Q: How does the starting design sit on its target? It is a 72-residue minibinder against a YgjP-like metallopeptidase domain-containing protein from Actinomycetota.

Target: MGAPQVEVRRSKRRRRTVSAYRDGEKVVVLIPASLTRAEERDWVATMVARLERSEQRRTPTDDELLQRARTLSDDYLGGLAVPESVRWVDNQQARWGSCSPGDRSIRLSSRLQGMPAWVLDYVVVHELAHLIEPAHDERFWSWVNRYPQAERAKGYLLGWSAAAQVEPPPGESDEID

Starting binder: YYVSGLIPPKKEPKGNSPDDRFFDGLLRLLRKMKRFAMSQNPTPKEKDDIDDYFDELDHELRKARRRARRRR

In silico complex, binder last:
């Protein structure tokens, strides 16, 4: 049988959190020590399945990013934006993406790895639009807004940025969520 | 790769006292702090440690809220 080797670890510190990750050849599943054996079996099966799905949805390579960008241009920008390269960059903290129209290159912040695909696609469409309209004017936004989830993705990124920059004030509460 | 899940909490009565609003605010803030920590590209082991730490804090805050309710 080709089933993965699973190591279950019970933690006395955990009350509600279950997690899983791969450690070499085995899958480590961490659960609260308070779970019954039946609950353990159910959660182990659930978490192994979740991990396997996550591993199949791996980080795109630069070549896969370029192919994805060209597909998005065809789908939403009429094929008018033709990038030559798209690459992950690790040290881009001020921006989610950037575009150099002169050589038609796009750089994407590695912070986008692990975010939903529709957020990544928004950033890519935004940078592709710079190949058509260099300035952030009304024409630029008319191109970007062809992507149906543009407002949703902007909200997602604003929420991430706000959470990353906020010191926790004593006793203050956030509104929703 | 790292995946996580939450076992649903036991249902507790909602309160609206000043103490309830204080602890509910702290719980919301804790959630934001965890999201921030997870956004810093931690390794799977670091994510596991973050989950352990915030799970324990969430538990202790909920425990403190319950104690405040009983003193009424």

A: The structures and binding effects described here are all computed, not measured. The binder's first strand pairs with the target strand carrying V18 and A20, and the loop after it reaches a hydrophobic patch around target W43. The binder's second helix lies alongside, turning acidic side chains toward the target's arginine loop, R13 to R16. Each variant is compared with the working design, meaning the best so far.

Q: What does the binder mutation D55E do?

A: D55, on the second helix, hydrogen-bonds to the backbone of target R15, R16 and T17, and to the T17 side chain. The variant ranks worse and is dropped. It cannot be placed reliably, but since the charge is unchanged, glutamate is probably too long for that network.

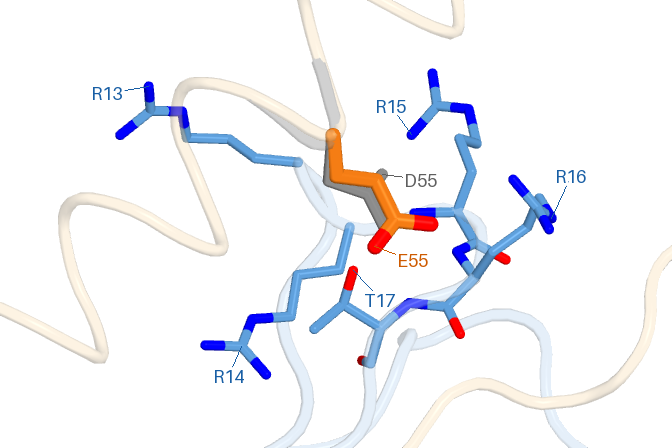
D55E overlaid on the earlier pose, with the old side chain gray, the new one orange and target R13 to T17 blue. Here and below, any dashes link polar atoms that lie close in one sampled model; only those that persist from model to model count as bonds in the text.

Q: What about I7F?

A: Binder I7 nestles among target R16, V18, P32, L35 and W43, while its backbone bonds to R16. Phenylalanine brings a predicted loss, so isoleucine stays. The pose is uncertain; a rigid ring may not fit a space that suits a smaller, branched side chain.

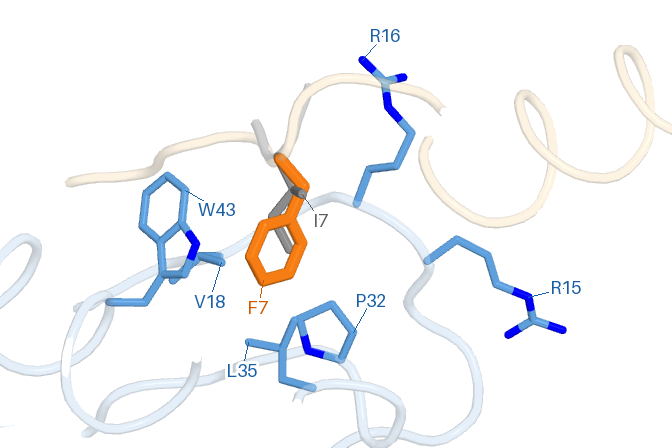
I7F overlaid on the earlier pose, among target V18, P32, L35 and W43.

Q: And P9Q, in the same loop?

A: Binder P9 rests against target R16. The modelled interface improves, and this becomes the working design. Glutamine keeps that contact and adds a hydrogen bond to R16, which proline's side chain cannot offer. That may explain the gain, though R16 also loses a salt bridge to binder D58 and its unfavorable closeness to binder R62.

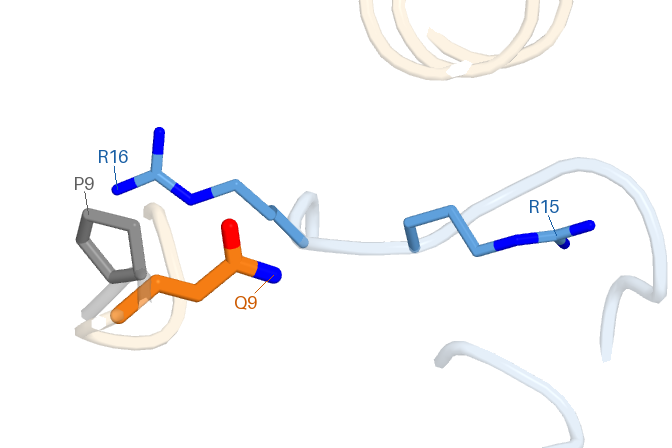
P9Q beside target R15 and R16.

Q: How does Y2Q fare?

A: Binder Y2 lies against target S19 and Y21, and now also hydrogen-bonds to S19. The mutation is expected to reduce affinity and is set aside. Glutamine keeps the same partners, but binder V3 loses target M47, and binder D48 loses its bonds to target R14. The ring may help seat the wider interface.

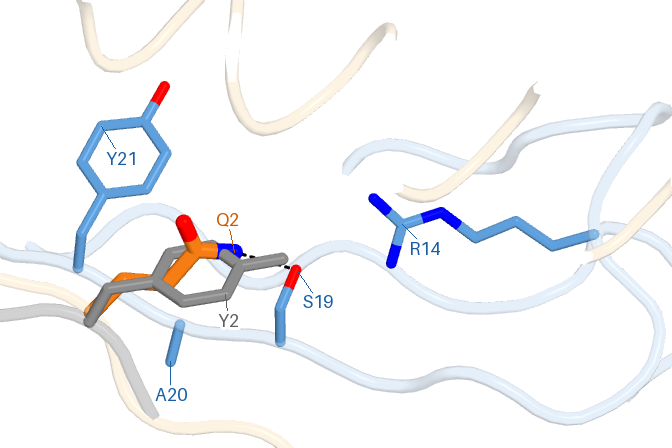
Y2Q with target S19, A20 and Y21.

Q: What happens with P44D?

A: P44, in the binder's second helix, touches target Y21. The ranking is essentially unchanged, so proline remains. Aspartate touches Y21 too, suggesting that this contact does not depend on proline's ring.

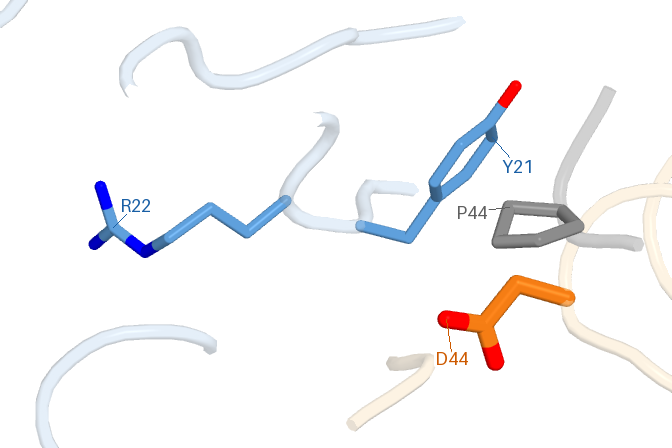
P44D near target Y21 and R22.

Q: And H59F, farther along that helix?

A: In the working design, binder H59 leans on target R15. There is no clear predicted gain or loss, and histidine stays. Phenylalanine makes the same contact, so either flat ring seems to serve.

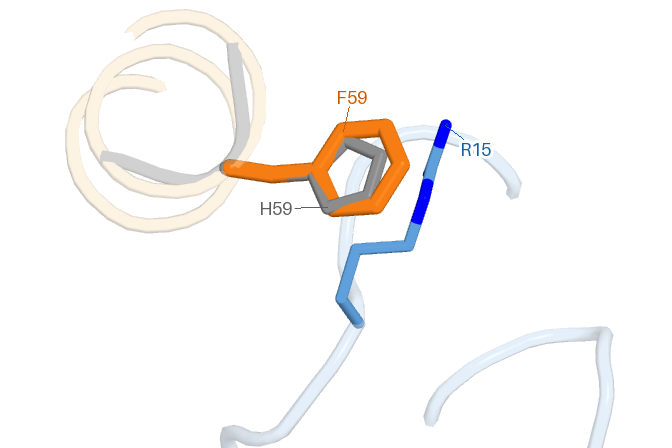
H59F beside target R15, with the old binder overlaid on the new pose.

Q: What does I7E do?

A: Binder I7 occupies the patch lined by target V18, P32, L35 and W43. The modelled interface deteriorates sharply, and the variant is discarded. No dependable pose emerges, but burying a charge among nonpolar groups is probably costly. Taken with I7F, this suggests that both shape and hydrophobicity matter here.

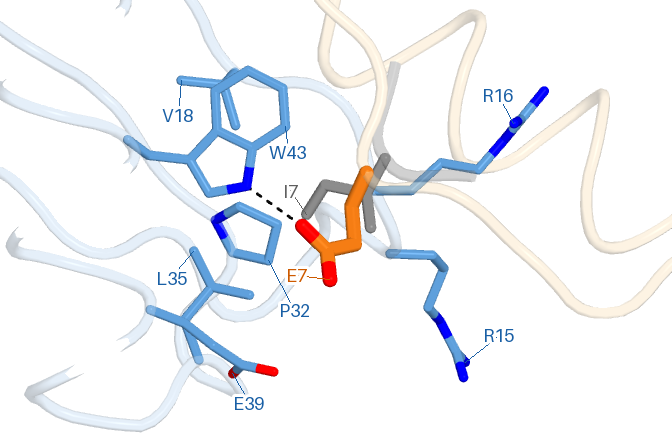
I7E with target V18, P32, L35, E39 and W43.

Q: How about Y2N?

A: Binder Y2 contacts target Y21 and hydrogen-bonds to S19. Asparagine ranks worse and is not kept. It still touches Y21 but loses S19, apparently too small to cover the surface that tyrosine spans.

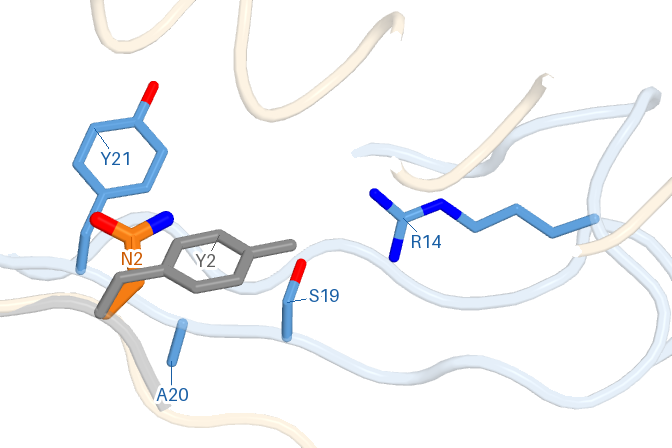
Y2N near target S19, A20 and Y21.

Q: What comes of L6N?

A: L6, on the binder's strand, lies across target R16 and T17. The prediction holds about level, leaving leucine in place. Asparagine only grazes those residues and W43, and a hydrogen bond from the binder's I7 backbone to R16 disappears. Leucine's packing therefore seems to contribute little.

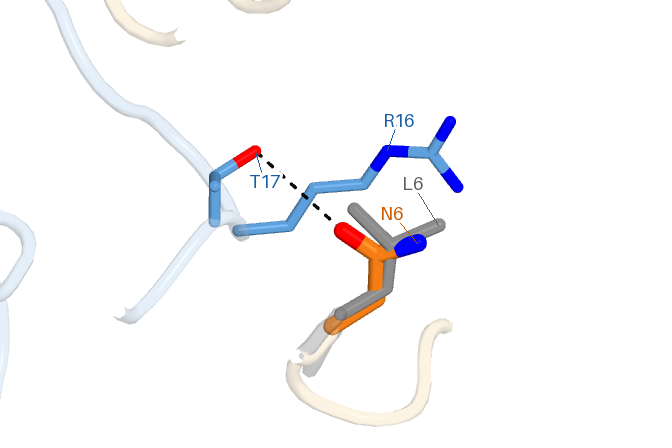
L6N beside target R16 and T17.

Q: And Y2L?

A: This again replaces the binder tyrosine resting on target S19 and Y21. The predicted loss is large, so Y2 is retained. Without a trustworthy pose, the contacts cannot say why leucine fares so badly. Since neither it nor the amides match tyrosine, the site probably prefers a broad aromatic ring, perhaps helped by a polar tip.

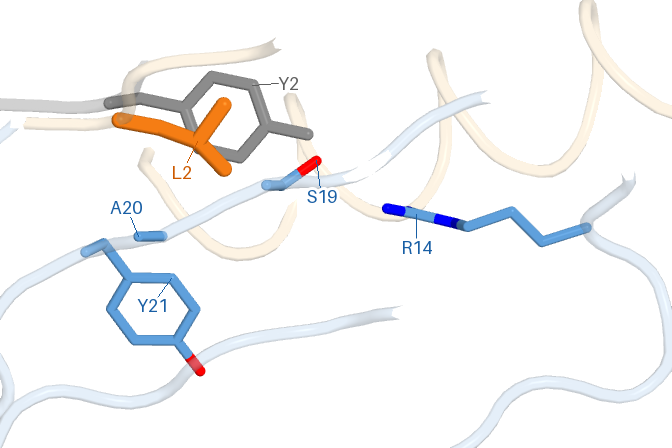
Y2L with target S19, A20 and Y21.

Q: What does D48A do on the helix?

A: Binder D48 forms a salt bridge and a backbone hydrogen bond with target R14, and touches L30. Alanine is expected to enhance affinity and joins the working design. The salt bridge goes, but the other contacts persist and A48 meets target Y21. Binder K45 also reaches Y21, while binder D51 replaces Y2 in bonding to target S19. A small nonpolar group may suit the surface by Y21 and L30 better than a carboxylate, which is costly to strip of water.

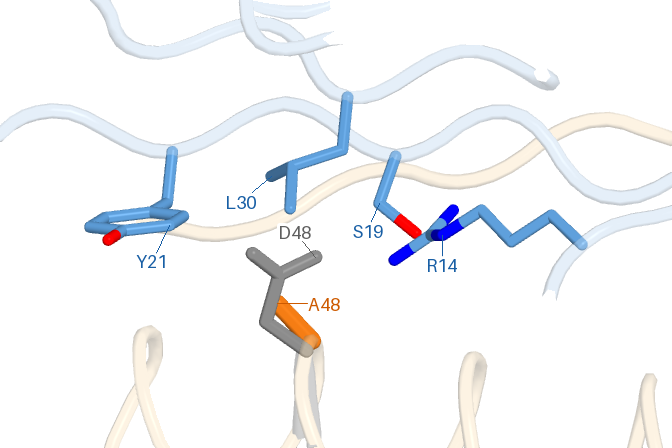
D48A among target R14, S19, Y21 and L30, with the old binder overlaid on the new pose.

Q: What about S4W?

A: Binder S4 hydrogen-bonds to target R50 through its own backbone. The variant ranks about the same and is not adopted. The pose shifts, yet tryptophan keeps that bond, plausibly because it needs no particular side chain.

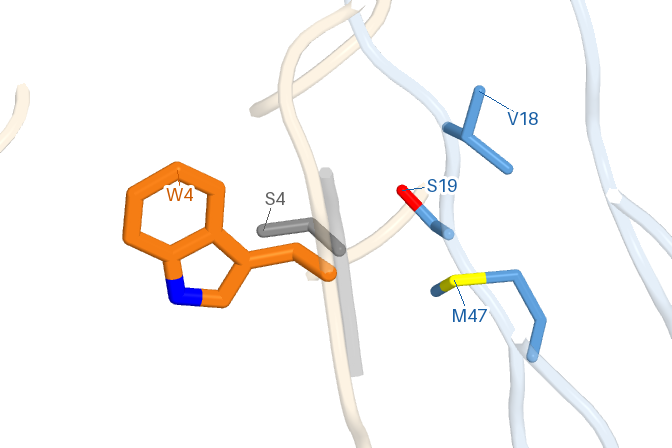
S4W near target V18, S19 and M47.

Q: How does D52E compare?

A: Binder D52 hydrogen-bonds to target S11 and forms a salt bridge with R14. The result is a predicted gain, carried into the working design. Glutamate preserves those interactions and adds packing and a salt bridge with target R13; elsewhere, target S19 trades binder D51 for Y2 again. The extra methylene probably lets the acid reach both arginines. The same substitution was unfavorable at binder position 55, so the value of length seems to depend on the site.

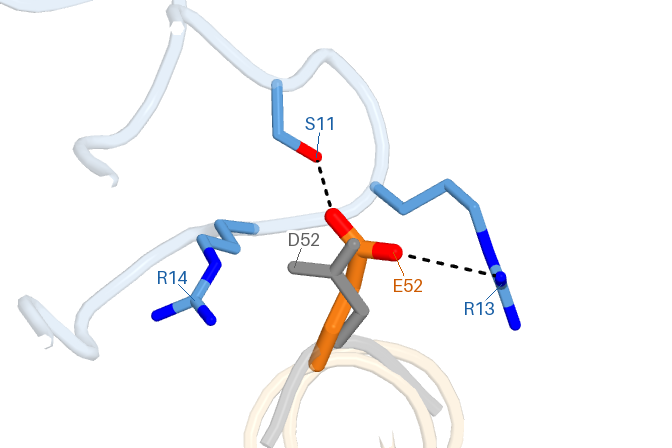
D52E with target S11, R13 and R14.

Q: And L6F?

A: Binder L6 still touches target R16 and T17. The modelled interface is no better or worse, so leucine stays. Phenylalanine keeps only R16, and binder Y2 loses its contacts while D51 regains target S19. As with L6N, the position looks tolerant, though the contacts do not explain why disengaging Y2 costs nothing evident here.

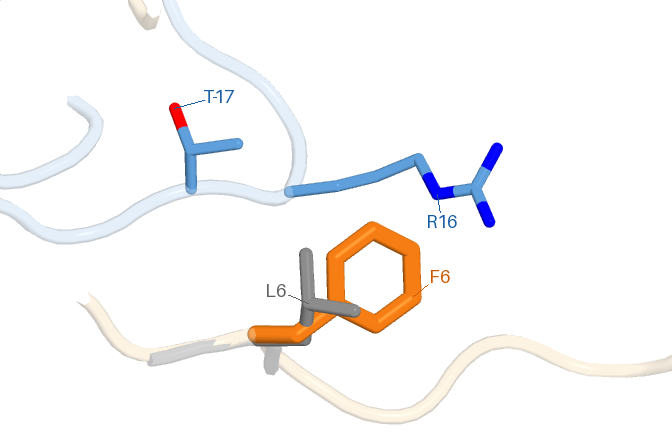
L6F beside target R16 and T17.

Q: What happens with G5E?

A: Binder G5 pairs backbone to backbone with target V18. Expected affinity hardly changes, and glycine is kept. Glutamate maintains the pairing, lies against target W43 and M47, and forms a salt bridge with R50. However, binder S4 loses its bond to R50 and binder L6 leaves target T17, so gains and losses may cancel.

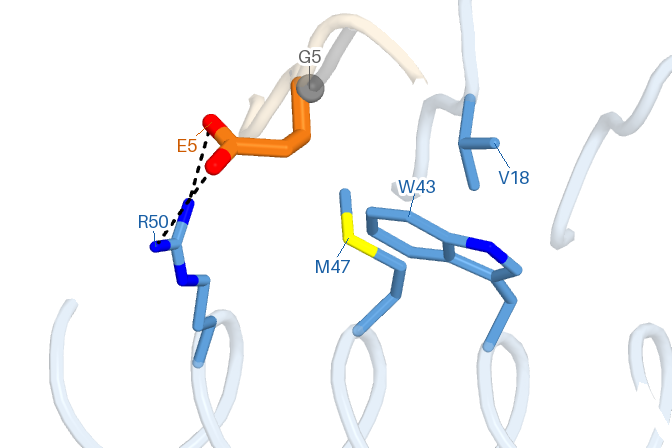
G5E among target V18, W43, M47 and R50, with the old binder overlaid on the new pose.

Q: And S4F?

A: Binder S4 offers just its backbone bond to target R50. The variant ranks level with the working design, which stays as it is. Phenylalanine retains the bond and touches target T17. Binder Y1 gains a backbone bond with target R22 but leaves S54, and binder D51 replaces Y2 at target S19. As with tryptophan, bulk here seems to rearrange the interface without improving it.

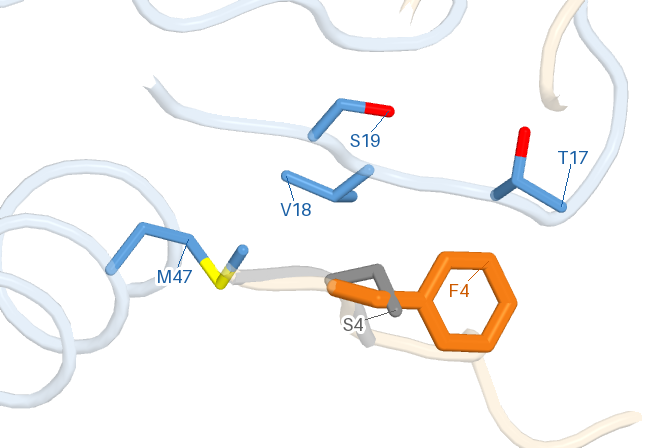
S4F near target T17, V18, S19 and M47.

Q: Which design is best overall?

A: The one carrying P9Q, D48A and D52E. It ranks far better than the start, and its interface is confidently predicted. In that model binder Q9 still rests on target R16, though without the hydrogen bond, and binder A48 touches target Y21 but no longer L30.

Final binder: YYVSGLIPQKKEPKGNSPDDRFFDGLLRLLRKMKRFAMSQNPTPKEKADIDEYFDELDHELRKARRRARRRR

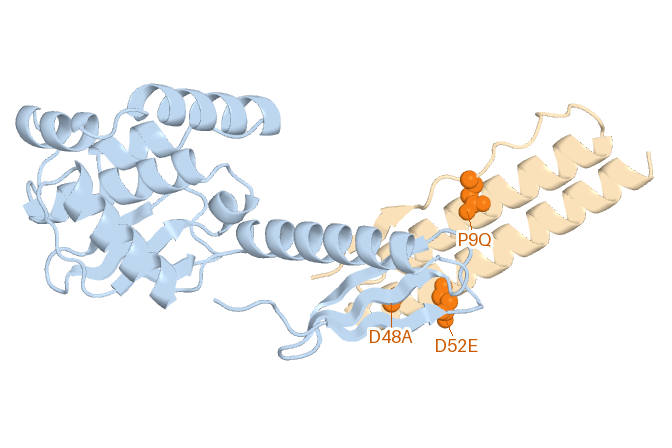
The whole final complex, with the target pale blue, the binder pale orange and the side chains changed by P9Q, D48A and D52E as orange spheres.

Q: So what does this target want from a binder?

A: The predictions favor a strand paired with target V18 and A20, beside an acidic helix facing the arginine loop. At the binder's N-terminal end, they favor tyrosine at position 2 against target S19 and Y21, and isoleucine at 7 in the hydrophobic patch. Binder V3 also packs against the target helix, though no variant tests it. Glutamine is preferred to proline at 9.

On the binder's helix, they favor a short aspartate at 55 to bond with the target backbone, a longer glutamate at 52 to reach target R13 and R14, and alanine over aspartate at 48. Binder positions 4, 5, 6, 44 and 59 tolerate the substitutions tried, without predicted benefit. The models argue against a large ring or a negative charge at 7, an amide or leucine at 2, and extra length at 55. They also caution against judging by salt bridges alone: G5E adds one without a predicted gain, while D48A removes one and ranks better.